# Varying an antibody Fv against an Enterobacteriaceae integrase

Our target is an integrase from Enterobacteriaceae, with this sequence: MNAFPTRHEIASIINRLKTGAVDRTYAAQWAFSIIDADDIRVTDQVAWKVIQSLGAVDLPSSDRDYLYGIDDLNDWLRLLES

Our starting antibody Fv, numbered sequentially along each chain, is: VH: QVQLQESGPGLVKPSETLSLTCTVSGFSISDYFLHWVRQAPGKGLEWLGVIFIDGDTHYNTPFTSRLTISVDTSKNQFSLKLSSVTAADTAVYYCARGNSWILQHWGQGTLVTVSS VL: EIVLTQSPDFQSVTPKEKVTITCRASQSVSNKVHWYQQKPDQSPKLLIKHASTLHSGIPSRFSGSGSGTDFTLTINSLEAEDAATYYCQQVKSLPLTFGQGTKLEIK

Folding the sequences together gives this model.
């Protein structure tokens, strides 16, 4: 139910965001459903760091459409592979 | 359990630098977004800035030239420096831990008065 | 910058009444609004997250609603301990901003 996601599950959302299968609003809301769960138990600190950043993926930037770009998404994927 | 505590001088002279430290327990500062918020006496809350998990900082517009938020992971502390202060910077200063942007845990606040 | 305007600024209320506080955003923030309660000489306390989700440990008499630009905090049966100042906060875009606050006092 409110189980902490696997790295594969997080990577799947990020890859779907990269291909356009989901938009940034969906990815951010998905991340917050994990972050806000009352009974969430963090079992993977790298995954936790990535999912909190993913919760901010729909933030706009003053000099581009979004604060995080494709390079950031790829950095997060690389962290999940470690 | 999760606790945050602000510390620093309660009185700062105009034109000097306001410097505060937030000491935390119950979590590692490297795992969370860390925020500073202030409240002038009798006024509302004002978000000052955030330091992201990756170390990037973002400051509220009026503070971009004067504010520095930094971390010291070895001491499990993060800090605020606000340069060139005036009486308008008199406020209670709060540190807060975010689950991203949700400020669930706040310090007790510390009053800083800017006066000659 | 997204400006949040709360209404009313101040309200004198009677226990057991239903109280409604509104927050209007200067542009759409979808559901990215949080509500905080601040009692005198205390730090703010999170009540509602993402417009309508009650934070753990908050009494069920509190509820939130809205999306886009118009948001509402409701206290269904006011208790004396609910006398406080209430703030909405948007987290749609940086800088994060708070409403100016709504102070509730007991008659």

Every structure and every effect on binding described here comes from a prediction model, not from a laboratory measurement.

## 1. Light-chain K49->E

We begin in the framework with light-chain K49->E. The lysine rests against target D36 and forms a salt bridge with target D38.

The predicted effect is strongly negative, so we keep the starting design. The model cannot place this variant reliably, which leaves no new contacts to inspect. The likely trouble is charge: glutamate would be repelled by the aspartates that attract lysine.

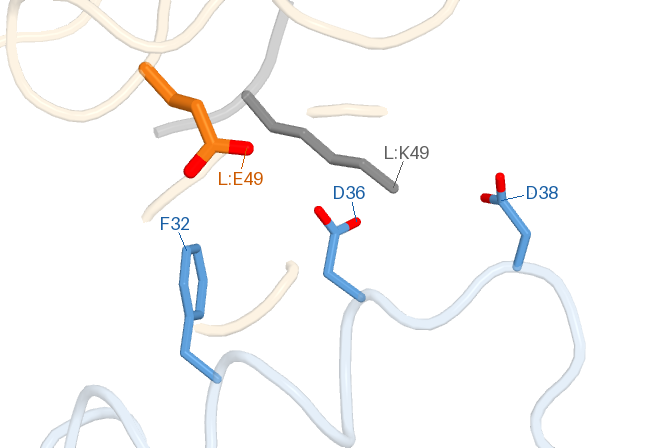
Light-chain K49->E is shown with target F32, D36 and D38, with the old side chain in gray, the new one in orange and target residues in blue. Only one of the repeated predictions is pictured each time, with dashes for its possible hydrogen bonds; only those that persist from model to model count as bonds in the text.

## 2. Light-chain N31->H

Next is light-chain N31->H, in CDR-L1, where the asparagine only grazes target Q29.

By the model, binding is about as likely as before, and the substitution is set aside. The histidine does form a hydrogen bond to target Q29. Perhaps that bond merely replaces bonds to water, leaving little net gain.

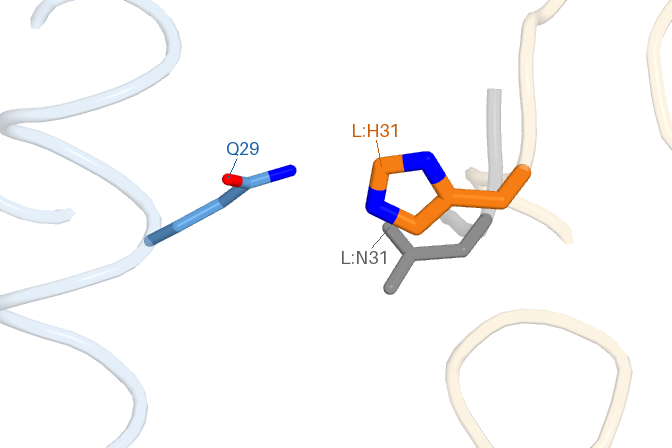
Light-chain N31->H appears beside target Q29.

## 3. Heavy-chain W101->R

Now we move to CDR-H3 for heavy-chain W101->R. The tryptophan lies against target A56 and L59.

This variant is much more likely to bind, by the model, and becomes the best design so far. Arginine keeps the contact with target L59, reaches target F32 and forms a salt bridge with target D58. Nearby, heavy-chain N99 gains contact with target F32 and a hydrogen bond to target D36. Heavy-chain S100 loses its backbone hydrogen bond to target Q52, and heavy-chain I102 leaves target F32. Arginine probably suits this mixed surface because its long stem covers nonpolar side chains while its tip pairs with the acid.

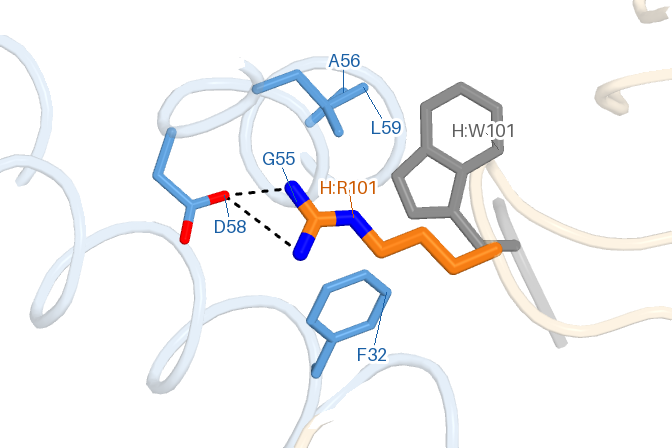
Heavy-chain W101->R is shown among target F32, A56, D58 and L59.

## 4. Heavy-chain D31->N

With that arginine in place, consider heavy-chain D31->N in CDR-H1. The aspartate leans on target W48, and its backbone hydrogen-bonds to target W48 and Q52.

The predicted effect is neutral, so aspartate stays. Asparagine preserves those contacts and adds a hydrogen bond to target Q45. The side chains are nearly the same shape, which suggests that shape matters more here than charge.

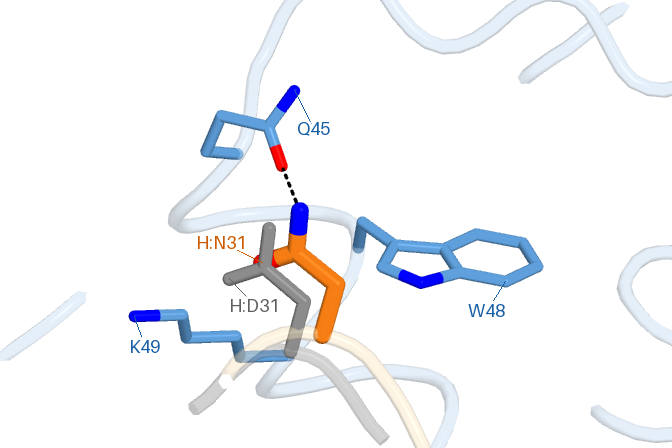
Heavy-chain D31->N is drawn with target Q45, W48 and K49.

## 5. Heavy-chain F52->I

In CDR-H2, heavy-chain F52->I replaces a phenylalanine that sits against target loop residues L67 and Y68.

The model finds this variant far less likely to bind, and we keep the phenylalanine. Isoleucine still meets target Y68 but loses L67. Heavy-chain N99 also loses its contacts with target F32 and D36, although heavy-chain F33 gains target A56 and heavy-chain S100 regains its backbone bond to target Q52. Being hydrophobic is apparently not enough: a broad ring can span a patch that a shorter, branched side chain cannot.

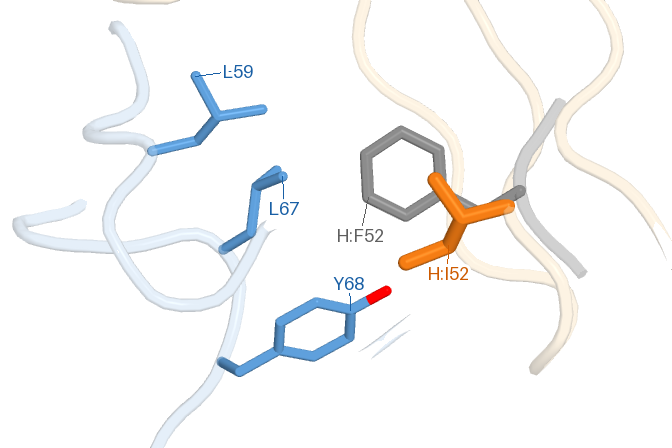
Heavy-chain F52->I is shown with target L59, L67 and Y68.

## 6. Light-chain S93->G

Light-chain S93->G removes a CDR-L3 side chain that touches target P60.

The predicted chance of binding hardly moves, and serine is retained. Glycine makes only faint contact with target L59 and P60, so we can infer that the serine's contact contributes little.

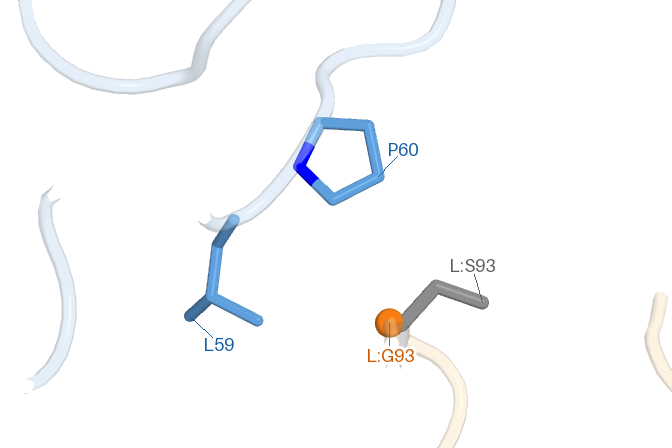
Light-chain S93->G appears next to target L59 and P60.

## 7. Heavy-chain N99->D

Back in CDR-H3, we have heavy-chain N99->D. The asparagine contacts target F32 and hydrogen-bonds to target D36.

Here the predicted effect is positive, and this becomes the best design so far. Yet the aspartate loses that hydrogen bond and only brushes target F32, I35, W48 and Q52. The gains appear at heavy-chain D31, which now touches target Q45 and K49 and hydrogen-bonds to Q45, while giving up its backbone bond to target W48. The antibody may settle into a slightly different position, but the local contacts do not explain the improvement.

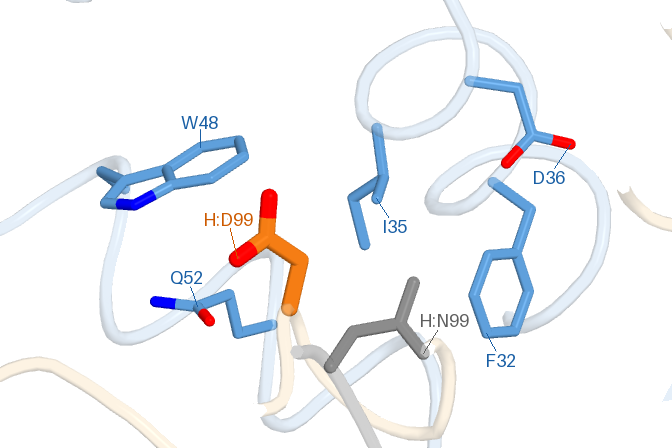
Heavy-chain N99->D is shown with target F32, I35, D36, W48 and Q52.

## 8. Light-chain S93->F

Light-chain S93->F puts an aromatic ring where serine meets target P60.

Binding becomes much less likely, by the model, so the substitution is dropped. Phenylalanine still touches target P60, but over in CDR-H1, heavy-chain D31 loses its hold on target Q45 and its backbone bond to target Q52. One reading is that making room for the rigid ring tilts the antibody and loosens another part of the interface.

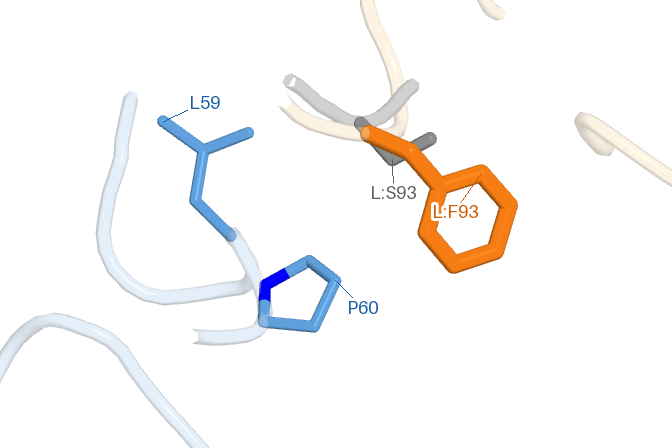
Light-chain S93->F is drawn beside target L59 and P60.

## 9. Heavy-chain S100->A

Heavy-chain S100->A takes a hydroxyl out of CDR-H3. The serine nestles against target F32 and Q52. Its backbone hydrogen-bonds to that glutamine, and its side chain bonds to the glutamine's backbone.

The predicted effect is large and negative, and serine stays. Alanine keeps the target F32 contact and the bond from its own backbone, but loses the side-chain bond and the close fit against target Q52. Heavy-chain D31 also loses its bond to target Q45, and light-chain K49 its packing against target D36. The hydroxyl probably helps fix the loop against the target helix.

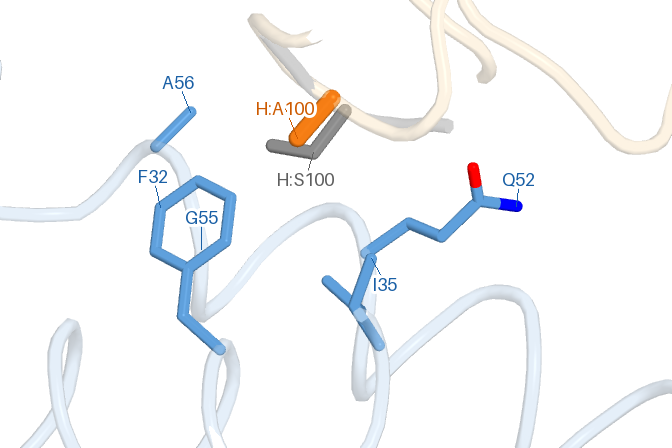
Heavy-chain S100->A is shown among target F32, I35, Q52, G55 and A56.

## 10. Heavy-chain D31->W

Now take heavy-chain D31->W. At this point the aspartate lies against target Q45 and K49, with a hydrogen bond to the first and a salt bridge to the second. Its backbone bonds to target Q52.

By the model, this variant is far less likely to bind, and it goes no further. Tryptophan retains the packing and the backbone bond, but loses the side-chain hydrogen bond and the salt bridge. A bulky, mostly nonpolar ring seems a poor match for neighbours that accept either aspartate or asparagine.

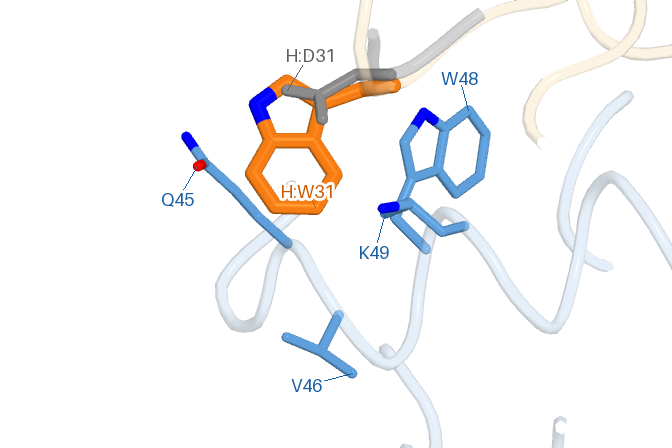
Heavy-chain D31->W appears with target Q45, V46, W48 and K49.

## 11. Heavy-chain S30->N

One position earlier is heavy-chain S30->N. This serine just skims target K49.

The model sees essentially no change in the likelihood of binding, so we keep serine. Asparagine makes the same marginal contact, suggesting that neither residue is close enough to matter much.

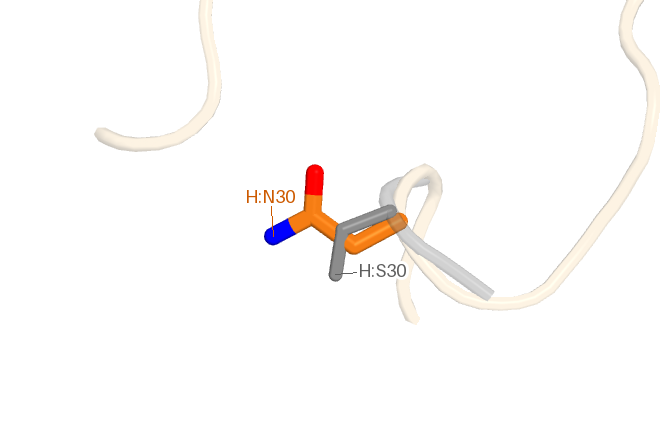
Heavy-chain S30->N is shown alone, with no target residue near enough to draw.

## 12. Light-chain K32->Y

We return to CDR-L1 for light-chain K32->Y. The lysine forms a salt bridge with target D58 in the starting design, but in the best design so far it only grazes target D58 and Q29.

The variant is more likely to bind, by the model, and we carry it forward. Tyrosine fits against target Q29, F32 and D58, hydrogen-bonding to Q29 and D58. Around it, light-chain N31 gains a hydrogen bond to target Q29, light-chain H50 meets target D36, and the backbone of light-chain S56 bonds to target D38. With heavy-chain R101 already pairing with target D58, a ring bearing a hydroxyl plausibly offers more than another positive charge.

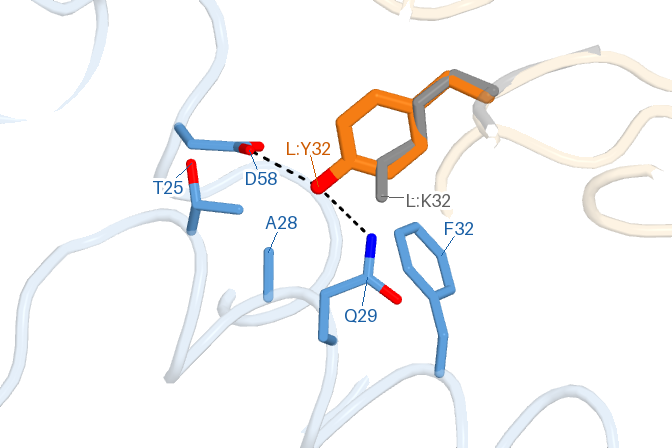
Light-chain K32->Y is shown with target T25, A28, Q29, F32 and D58.

## 13. Light-chain S93->L

On this new background comes light-chain S93->L, again replacing the serine beside target P60.

The predicted effect is negligible, and serine remains. Leucine keeps the target P60 contact, while light-chain Y32 loses its packing against target Q29. Since glycine and leucine are both tolerated, the trouble with phenylalanine may be its larger, rigid ring, though these variants arise on different backgrounds.

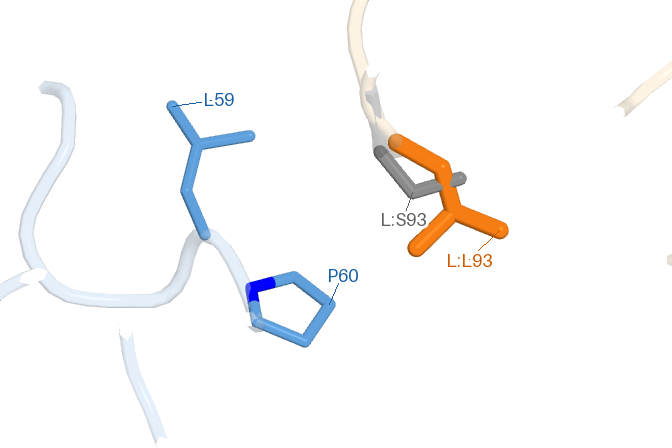
Light-chain S93->L is drawn with target L59 and P60.

## 14. Heavy-chain D99->N

Heavy-chain D99->N restores the starting residue in CDR-H3. The aspartate has only glancing contact with target I35, W48 and Q52.

The model makes this variant less likely to bind, so aspartate is kept. Asparagine contacts target F32 and I35 and hydrogen-bonds to target D36. Heavy-chain S100 gains target A56, and heavy-chain D31 regains its backbone bond to target W48. However, that same D31 loses its packing against target Q45 and K49, and heavy-chain Y32 loses a hydrogen bond to target W48. In both directions, then, the model prefers aspartate, possibly because of how CDR-H1 sits.

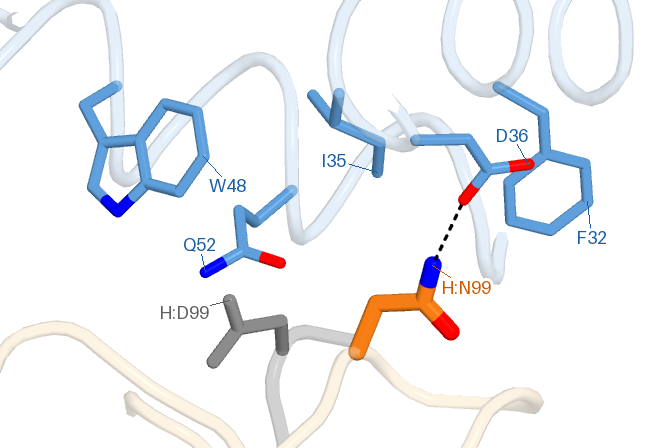
Heavy-chain D99->N appears among target F32, I35, D36, W48 and Q52.

## 15. Heavy-chain D31->N

We meet heavy-chain D31->N again in a changed setting. The aspartate now touches target Q45 and K49, with a hydrogen bond to Q45, a salt bridge to K49 and a backbone bond to target Q52.

Binding is about equally likely, by the model, and the best design so far stands. Asparagine keeps the hydrogen bonds and the target K49 contact, but loses the salt bridge and the packing against target Q45. Light-chain Y32 fits less closely against target Q29, and light-chain S56 loses its backbone bond to target D38. The charge appears dispensable if a small polar side chain remains.

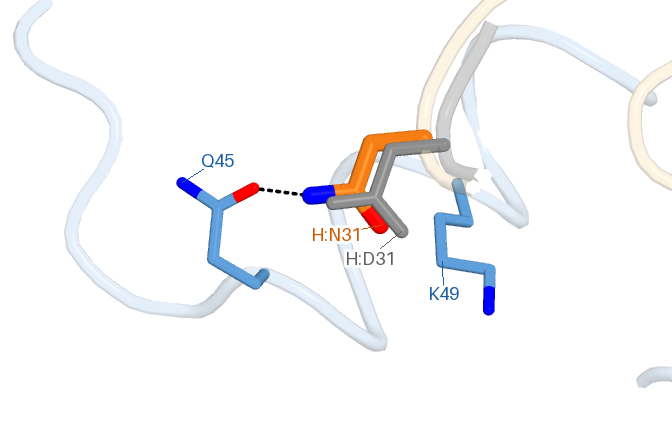
Heavy-chain D31->N is shown beside target Q45 and K49.

## 16. Light-chain Y32->S

Light-chain Y32->S keeps a hydroxyl and removes the ring. The tyrosine lies against target Q29, F32 and D58 and hydrogen-bonds to Q29 and D58.

The predicted effect is sharply negative, so tyrosine stays. Serine makes no consistent contact with the target. Heavy-chain R101 loses target F32, light-chain N31 loses its bond to target Q29, and light-chain K49 trades a bond to the backbone of target D36 for a salt bridge with that residue. The ring probably both fills the space and holds the hydroxyl within reach of its partners.

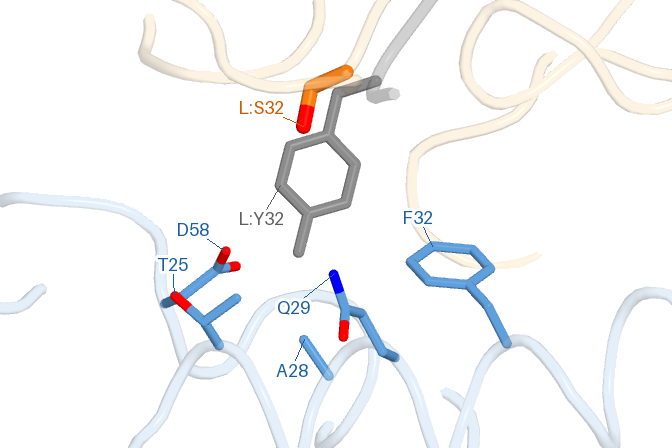
Light-chain Y32->S is drawn with target T25, A28, Q29, F32 and D58.

## What this target wants from a binder

The best design overall carries heavy-chain W101->R + heavy-chain N99->D + light-chain K32->Y. By the model, it is far more likely to bind than the starting design, and its interface is predicted with confidence.

Here is its sequence: VH: QVQLQESGPGLVKPSETLSLTCTVSGFSISDYFLHWVRQAPGKGLEWLGVIFIDGDTHYNTPFTSRLTISVDTSKNQFSLKLSSVTAADTAVYYCARGDSRILQHWGQGTLVTVSS VL: EIVLTQSPDFQSVTPKEKVTITCRASQSVSNYVHWYQQKPDQSPKLLIKHASTLHSGIPSRFSGSGSGTDFTLTINSLEAEDAATYYCQQVKSLPLTFGQGTKLEIK

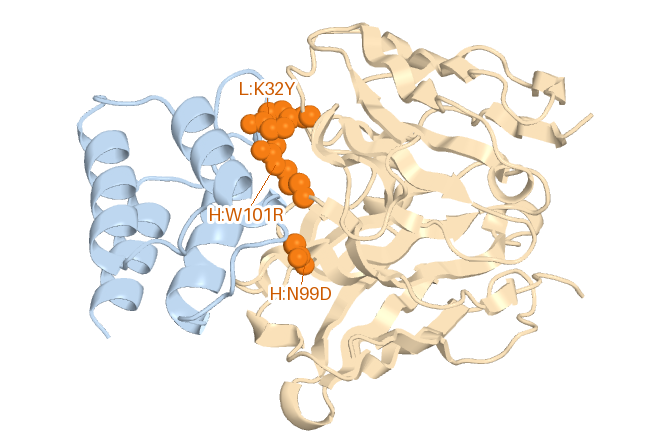
The whole final complex shows the target in pale blue and the binder in pale orange, with side chains that differ from the start as orange spheres.

Around target F32 and D58, the predictions favor side chains that combine nonpolar surface with a polar tip: arginine at heavy-chain 101 and tyrosine at light-chain 32. They also favor serine at heavy-chain 100 to bond to the backbone of target Q52, phenylalanine at heavy-chain 52 to span target L67 and Y68, and lysine at light-chain 49 beside target D36 and D38. Heavy-chain 31 suits a small polar residue, either aspartate or asparagine. At heavy-chain 99, aspartate is preferred even though asparagine touches the target more closely.

The predictions disfavor an acid at light-chain 49, a bulky aromatic at heavy-chain 31 or light-chain 93, and the loss of the heavy-chain S100 hydroxyl or of the rings of heavy-chain F52 and light-chain Y32. Heavy-chain 30, light-chain 31 and otherwise light-chain 93 tolerate the substitutions tried. Because an added hydrogen bond need not improve predicted binding, judge each substitution by what happens across the whole interface.